Substitutions in a minibinder for an ANTAR domain-containing protein

The target is an ANTAR domain-containing protein from Eubacteriales.

Target sequence: MSSIVVANSNPEYAKKITAVLRSSGLYVSTVCTTGAQVMDFTSKHYHGGIVVCSVKLRDMAAVNLPRMVGSAYDFLFLVSSQLASMCESLEQATLMLPISRMDLISTVNMFLNLADYTSLTIKKKLASENLDEKQSIKNAKDLLMKRNNFTEPQAHRFIQKKSMDKGKKMAEAALIILNS

Starting binder sequence: SRKGLENLSNPKAEELVDEFDEMLGLHYLPDDEIDEEEILREAEERAKGFSEKDRELAIKYVKKFIKKYIEMLRKR

Structure prediction before any mutation:
Amino acid sequence: MSSIVVANSNPEYAKKITAVLRSSGLYVSTVCTTGAQVMDFTSKHYHGGIVVCSVKLRDMAAVNLPRMVGSAYDFLFLVSSQLASMCESLEQATLMLPISRMDLISTVNMFLNLADYTSLTIKKKLASENLDEKQSIKNAKDLLMKRNNFTEPQAHRFIQKKSMDKGKKMAEAALIILNS
Amino acid sequence: SRKGLENLSNPKAEELVDEFDEMLGLHYLPDDEIDEEEILREAEERAKGFSEKDRELAIKYVKKFIKKYIEMLRKR
């Protein structure tokens, strides 16, 4: 079962993020205020998940965390305007503040659904004779670029990596992204 | 250096400004109304230990962020 970690140096901000996720039925496994706490939790929960993270934590610049945490965990950074310059070269998904509740929920759902490819609805759509796989991949890239601030090469690599991780077609990953 | 903060020399004042920018950005989550008077009251309380120059400048930035985020909420 994939874990959801919310990491923010301020517990009140973590509460706001957690409340939005829980209002959509998403269970937040833990709240961290330090990078050390994130590393401790993720090292003990091997199945992986998603870390919804601020750019700074009490003990470190959290943009450094992805290289210190196992590859089973994806990172989503919530980036304020004042700290956007710290994130210009990030390979991870971001959401610029202010964000809509739907963008946060959809992005977290995207990561959870990509980690668990068992949806029968996606498999049925892939079996359809009318599915345009190239267009689905293009639409998913466009969404990732617009919502999550990927460049086109980054969006391509993201979809490719997710499909390779599960031995699935890129179009299958694209449909999961689009329907999250 | 961060855009708009070059006049602040106190790291604690920079931290206050960054925290209020993040807090205001999270106001869309969960779509709460922005209470400008309460936010400014909290910012003034947090700034009590600053020099007069740093306090005035930090409050100026917080007011700028409040206006920015109120305008962004109206467009949504």
């Amino acid at each position: 079962m994939s874990s959801i970690v919310v990491a923010n140096s301020n517990p009140e901000y973590a509460k706001k993020i957690t409340a939005v996720l829980r209002s959509s039925g998403l269970y937040v496994s833990t709240v961290c205020t330090t990078g050390a706490q994130v590393m401790d939790f993720t090292s003990k929960h091997y199945h992986g998940g998603i870390v919804v993270c601020s750019v700074k934590l009490r003990d470190m610049a959290a943009v450094n965390l992805p290289r210190m945490v196992g590859s089973a965990y994806d990172f989503l950074f919530l980036v304020s305007s004042q700290l956007a310059s710290m994130c210009e070269s990030l390979e991870q998904a971001t959401l610029m503040l202010p964000i809509s509740r739907m963008d946060l929920i959809s992005t977290v759902n995207m990561f959870l659904n990509l980690a668990d490819y068992t949806s029968l609805t996606i498999k049925k759509k892939l079996a359809s004779e009318n599915l345009d796989e190239k267009q689905s991949i293009k639409n998913a890239k466009d969404l990732l670029m617009k919502r999550n601030n990927f460049t086109e090469p980054q969006a391509h690599r993201f979809i490719q990596k997710k499909s390779m991780d599960k031995g699935k077609k890129m179009a299958e990953a694209a449909l999961i992204i689009l329907n999250s | 250096s961060r855009k708009g903060l070059e006049n602040l020399s106190n790291p604690k004042a920079e931290e206050l400004v960054d925290e209020f920018d993040e807090m205001l950005g999270l106001h869309y989550l969960p779509d709460d109304e922005i209470d400008e008077e309460e936010i400014l009251r909290e910012a003034e309380e947090r700034a009590k230990g600053f020099s007069e120059k740093d306090r005035e400048l930090a409050i100026k930035y917080v007011k700028k962020f409040i206006k920015k985020y109120i305008e962004m909420l109206r467009k949504r």

All structures and binding changes described here were computed, not measured.

The first design was D18E+L26V+Y28D. Binder D18 had formed a salt bridge with target K56, L26 had rested on target Y13, I17 and L97, and Y28 on target P98. The result was a poorer predicted binder, with no reliable placement on the target. Shrinking or charging side chains that covered nonpolar surface may have been responsible.

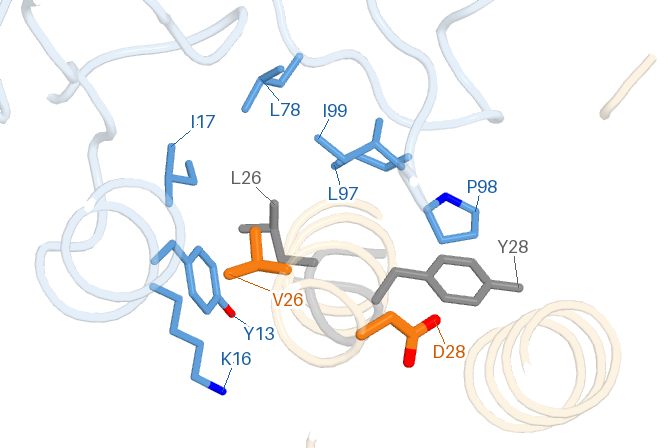
L26V and Y28D near target Y13, I17, L97 and P98, with old side chains gray, new ones orange and target residues blue. Throughout, dashed lines are the polar contacts of just the one model drawn; the text goes by what most predictions agree on, which may be fewer bonds.

E19R+E22F+D32N changed binder acids that had hydrogen-bonded to target Y13 (E19, through backbone) and N8 (E22), or paired with target K16 (D32). This was a poorer predicted binder, and its position was uncertain. Phenylalanine cannot replace E22's hydrogen bond, nor asparagine the salt bridge, so either loss could have mattered.

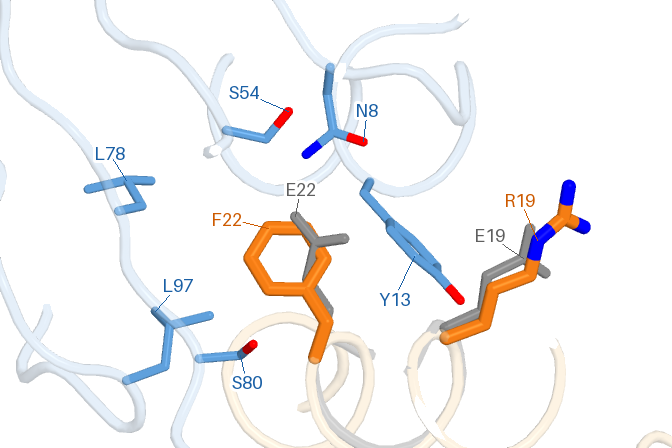
E22F and E19R near target N8, Y13 and L97.

L26M altered only the leucine lying against target Y13, I17 and L97. It gave a poorer predicted binder that could not be placed dependably. Methionine is also hydrophobic, so this patch probably favored leucine's branched shape.

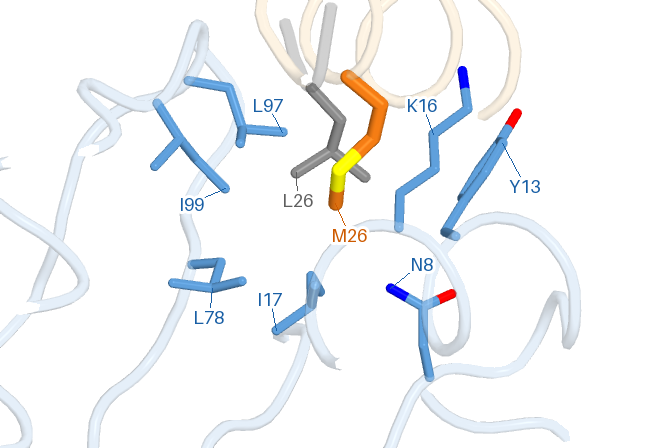
L26M beside target Y13, I17 and L97.

H27D replaced a binder histidine with no consistent target contact. The design was a poorer predicted binder, again without a trustworthy binding mode. The contacts did not explain why.

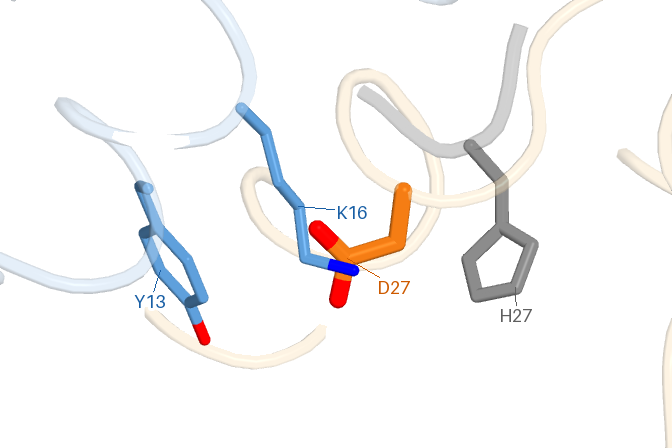
H27D near target Y13 and K16.

Y28M+D32E changed the tyrosine on target P98 and the aspartate paired with target K16. Together they made a better predicted binder, which became the parent sequence. M28 still lay against P98, and E32 kept the salt bridge. A flexible hydrophobic chain or a longer acid may have fitted more comfortably, but neither was tested alone.

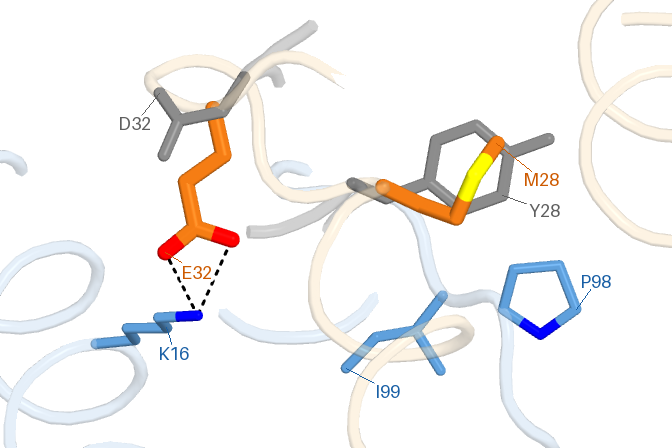
Y28M and D32E with target K16, P98 and I99.

In R2Q+E22D, binder R2 had hydrogen-bonded to the backbone of target Q82 while near the like-charged target K56; E22 had bonded to target N8 and touched Y13. A much poorer predicted binder resulted, with no clear placement. Aspartate retains the charge but may have been too short to reach N8, and losing R2 could also have contributed.

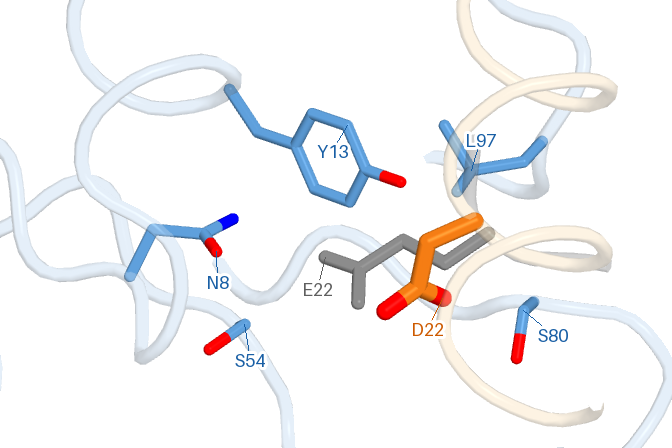
E22D near target N8 and Y13.

M23A+R76Q replaced a methionine on target Y13 and an arginine that touched target S100 and hydrogen-bonded to the P98 backbone. This design was a poorer predicted binder. A23 still met Y13, though alanine offers less surface, and Q76 made no lasting contact. Both shorter side chains plausibly weakened the interface.

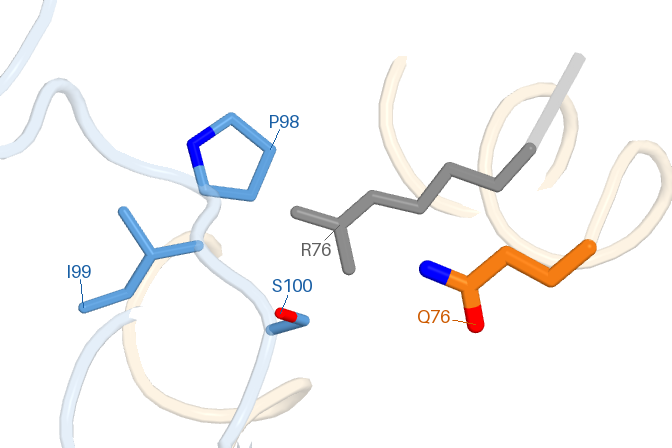
R76Q near target P98, I99 and S100.

L5I+L29V changed a leucine grazing target Q82 and another seated against target V20 and I99. The pair produced a poorer predicted binder. I5 settled onto Q82 and binder M28 reached I99, but V29 only brushed target R101. Valine was probably too short to fill the hydrophobic site.

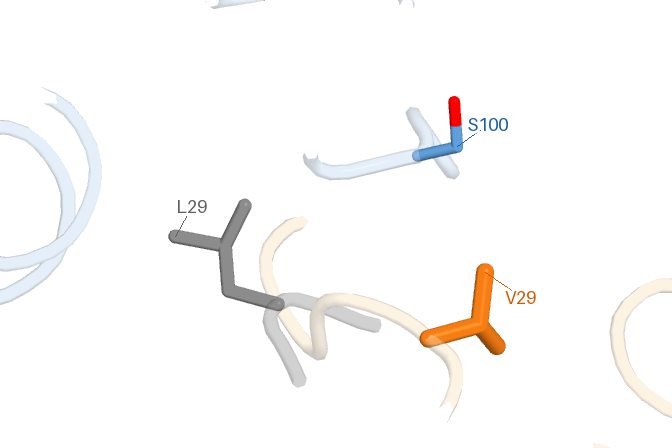
L29V near target S100, with the earlier binder overlaid on the new pose.

Y61L changed a residue in the binder's third helix that had no regular target contact. The design was neither a better nor a poorer predicted binder, and the parent sequence was kept. L61 also stayed clear of the target, consistent with the lack of effect.

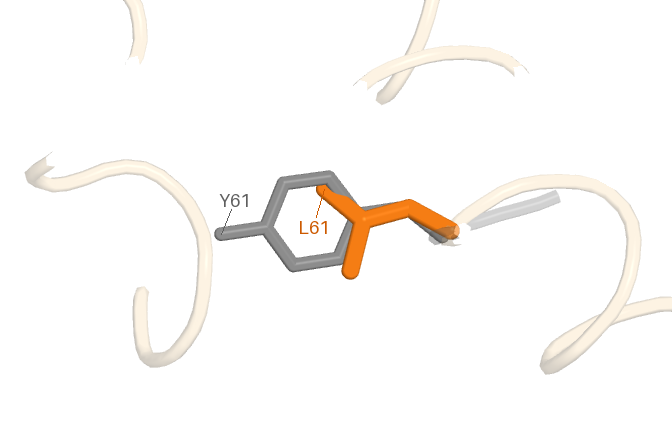
Y61L, with no target residue close enough to be drawn.

P30F+Y69V replaced a proline that skimmed target R101 and a tyrosine resting on target P98. This better predicted binder became the parent sequence. F30 spread across target Y13, K16 and I17, and binder D21 nestled against target S80 and S81. Meanwhile V69 lost P98, binder L26 lost I17, and binder K68 lost its hydrogen bond to S81. The ring's added coverage likely outweighed these losses, although P30F was not isolated.

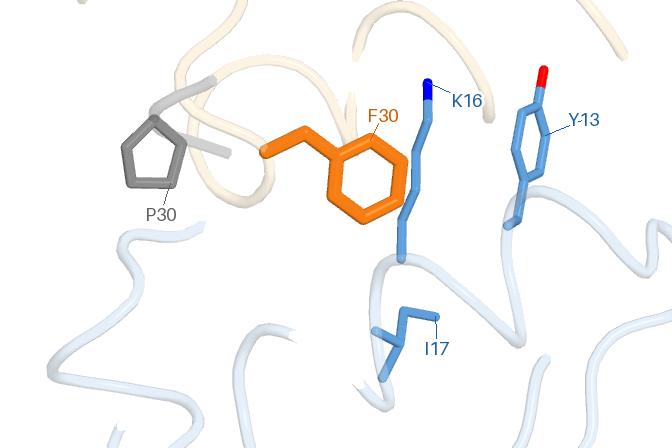
P30F beside target Y13, K16 and I17, with the earlier binder overlaid on the new pose.

M72K changed a methionine lying on target P98. Alone, it yielded a better predicted binder and was carried forward. K72 retained that contact and hydrogen-bonded to the P98 backbone, while binder M28 extended to target I99 and S100. Lysine seemed suited here because its carbon chain can cover proline while its amine reaches a carbonyl.

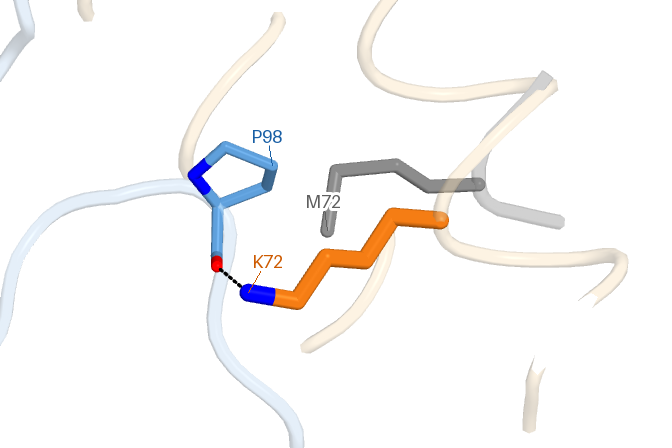
M72K beside target P98.

Next came E14V+F65L+V69Y. Binder E14 had been clear of the target, F65 had touched target Q82, and V69 by now touched target P98. The combination was a better predicted binder and became the parent sequence. V14 stayed clear and L65 kept Q82. The restored Y69 covered P98 and hydrogen-bonded to target S81, side chain and backbone alike. Binder R2 engaged Q82 and D21 bonded to target S80, though K72 lost its backbone bond. A tighter polar network around S80–Q82 may explain the gain, which cannot be assigned to one substitution.

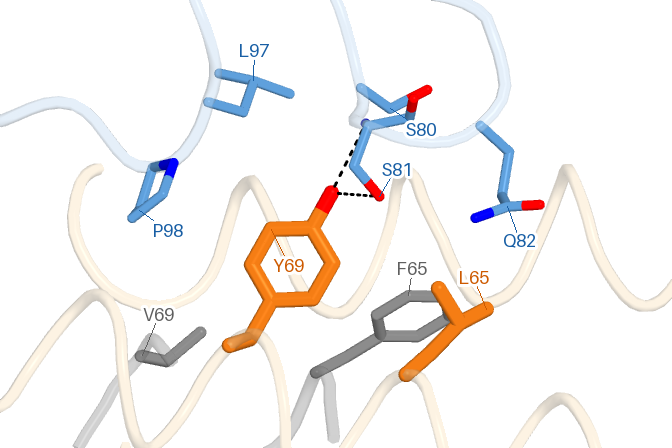
V69Y and F65L near target S80, S81, Q82 and P98.

L26N+F30L changed the leucine on target Y13 and L97 and the phenylalanine on Y13, K16 and I17. It was a far poorer predicted binder. N26 kept only Y13, L30 kept only K16, and binder E22 lost its bond to target N8. A polar amide and a smaller side chain apparently left the hydrophobic patch poorly covered.

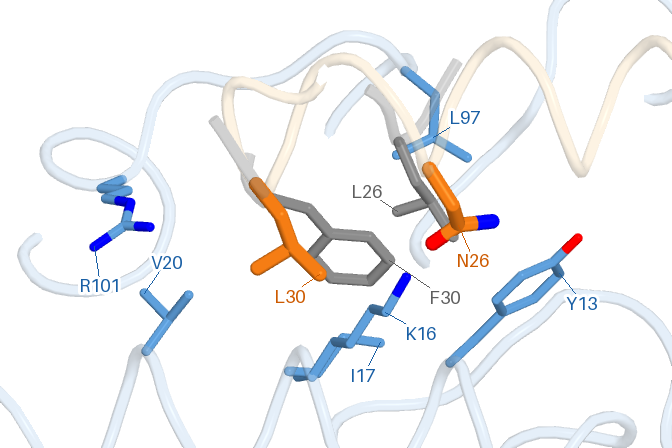
F30L and L26N near target Y13, K16, I17 and L97.

D18Q+F30W+R76S altered that same phenylalanine and the binder's salt bridges to target K56 (D18) and D103 (R76). The outcome was a much poorer predicted binder. Q18 hydrogen-bonded to K56 and touched target L83, but W30 missed I17, S76 made no stable contact, and binder S1 and R2 left target Q82. An ill-fitting larger ring and the lost D103 pairing were both plausible causes.

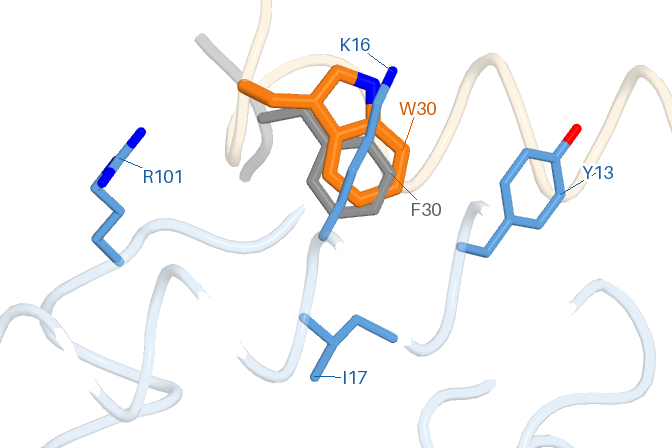
F30W near target Y13, K16 and I17.

L5F+D18L replaced the leucine at the edge of target Q82 and the aspartate paired with target K56. This was a roughly equivalent predicted binder, so the parent sequence stayed. L18 leaned on target L83, F5 had no persistent contact, and binder S1 and R2 released Q82. The salt bridge appeared dispensable, perhaps because hydrophobic contact compensated.

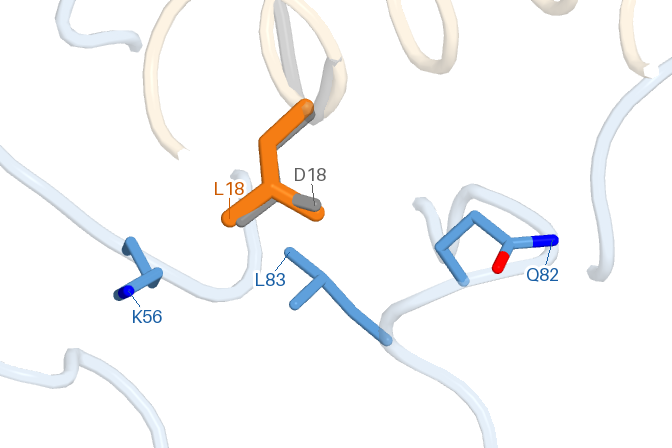
D18L near target K56, Q82 and L83.

L29Y+F30Y changed the leucine against target V20, I99, R101 and L104 and the phenylalanine across target Y13, K16 and I17. A far poorer predicted binder emerged. Y29 kept most neighbors but traded a backbone hydrogen bond with I99 for one with R101. Y30 bonded to the K16 backbone but left Y13 and I17. The added bulk and hydroxyl groups may have disturbed a close hydrophobic fit.

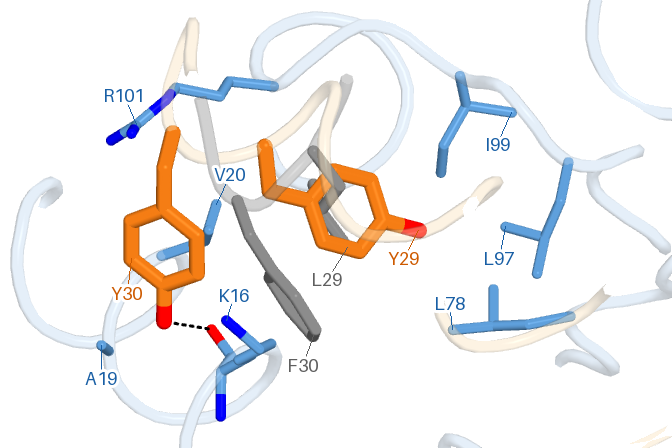
L29Y and F30Y near target K16, V20, I99 and R101.

In M28L+F30L+L73F, binder M28 had spanned target P98, I99 and S100, F30 had covered target Y13, K16 and I17, and L73 had touched P98. The design was a poorer predicted binder. L28 lost S100, L30 again reached only K16, and F73 came away from the target. Reduced coverage at any of these positions could explain the decline.

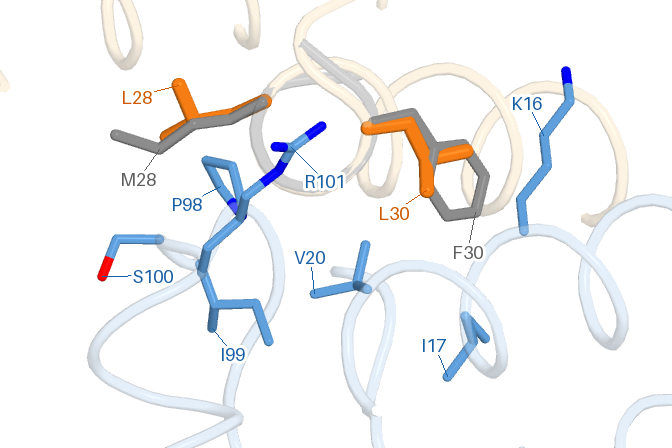
F30L and M28L near target K16, I17, P98, I99 and S100.

The best design overall was E14V+Y28M+P30F+D32E+F65L+M72K, a far better predicted binder than the starting sequence, with a confidently modelled interface.

Final binder sequence: SRKGLENLSNPKAVELVDEFDEMLGLHMLFDEEIDEEEILREAEERAKGFSEKDRELAIKYVKKLIKKYIEKLRKR

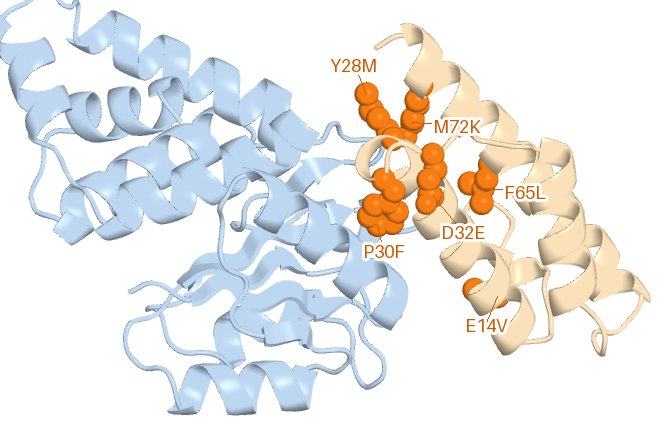
The final complex, with the target pale blue, the binder pale orange and side chains that differ from the start as orange spheres.

The predictions favored a closely fitted hydrophobic face on the binder's first helix: L26 on target Y13 and L97, M28 along target P98–S100, L29 against target V20, I99 and L104, and F30 across target Y13, K16 and I17. Every design replacing L26, L29 or F30 was a poorer predicted binder, although only L26M was tested alone.

Around that face, they favored polar groups with sufficient reach: binder D21 and Y69 at target S80–Q82, E22 at target N8, E32 at target K16, and R76 at target D103. Lysine was preferred to methionine at binder position 72, beside target P98, while positions 5, 18 and 61 tolerated some hydrophobic substitutions. The predictions argued against shrinking, enlarging or adding polarity to the central hydrophobic residues, against shortening E22 or R76, and against aspartate at binder position 27.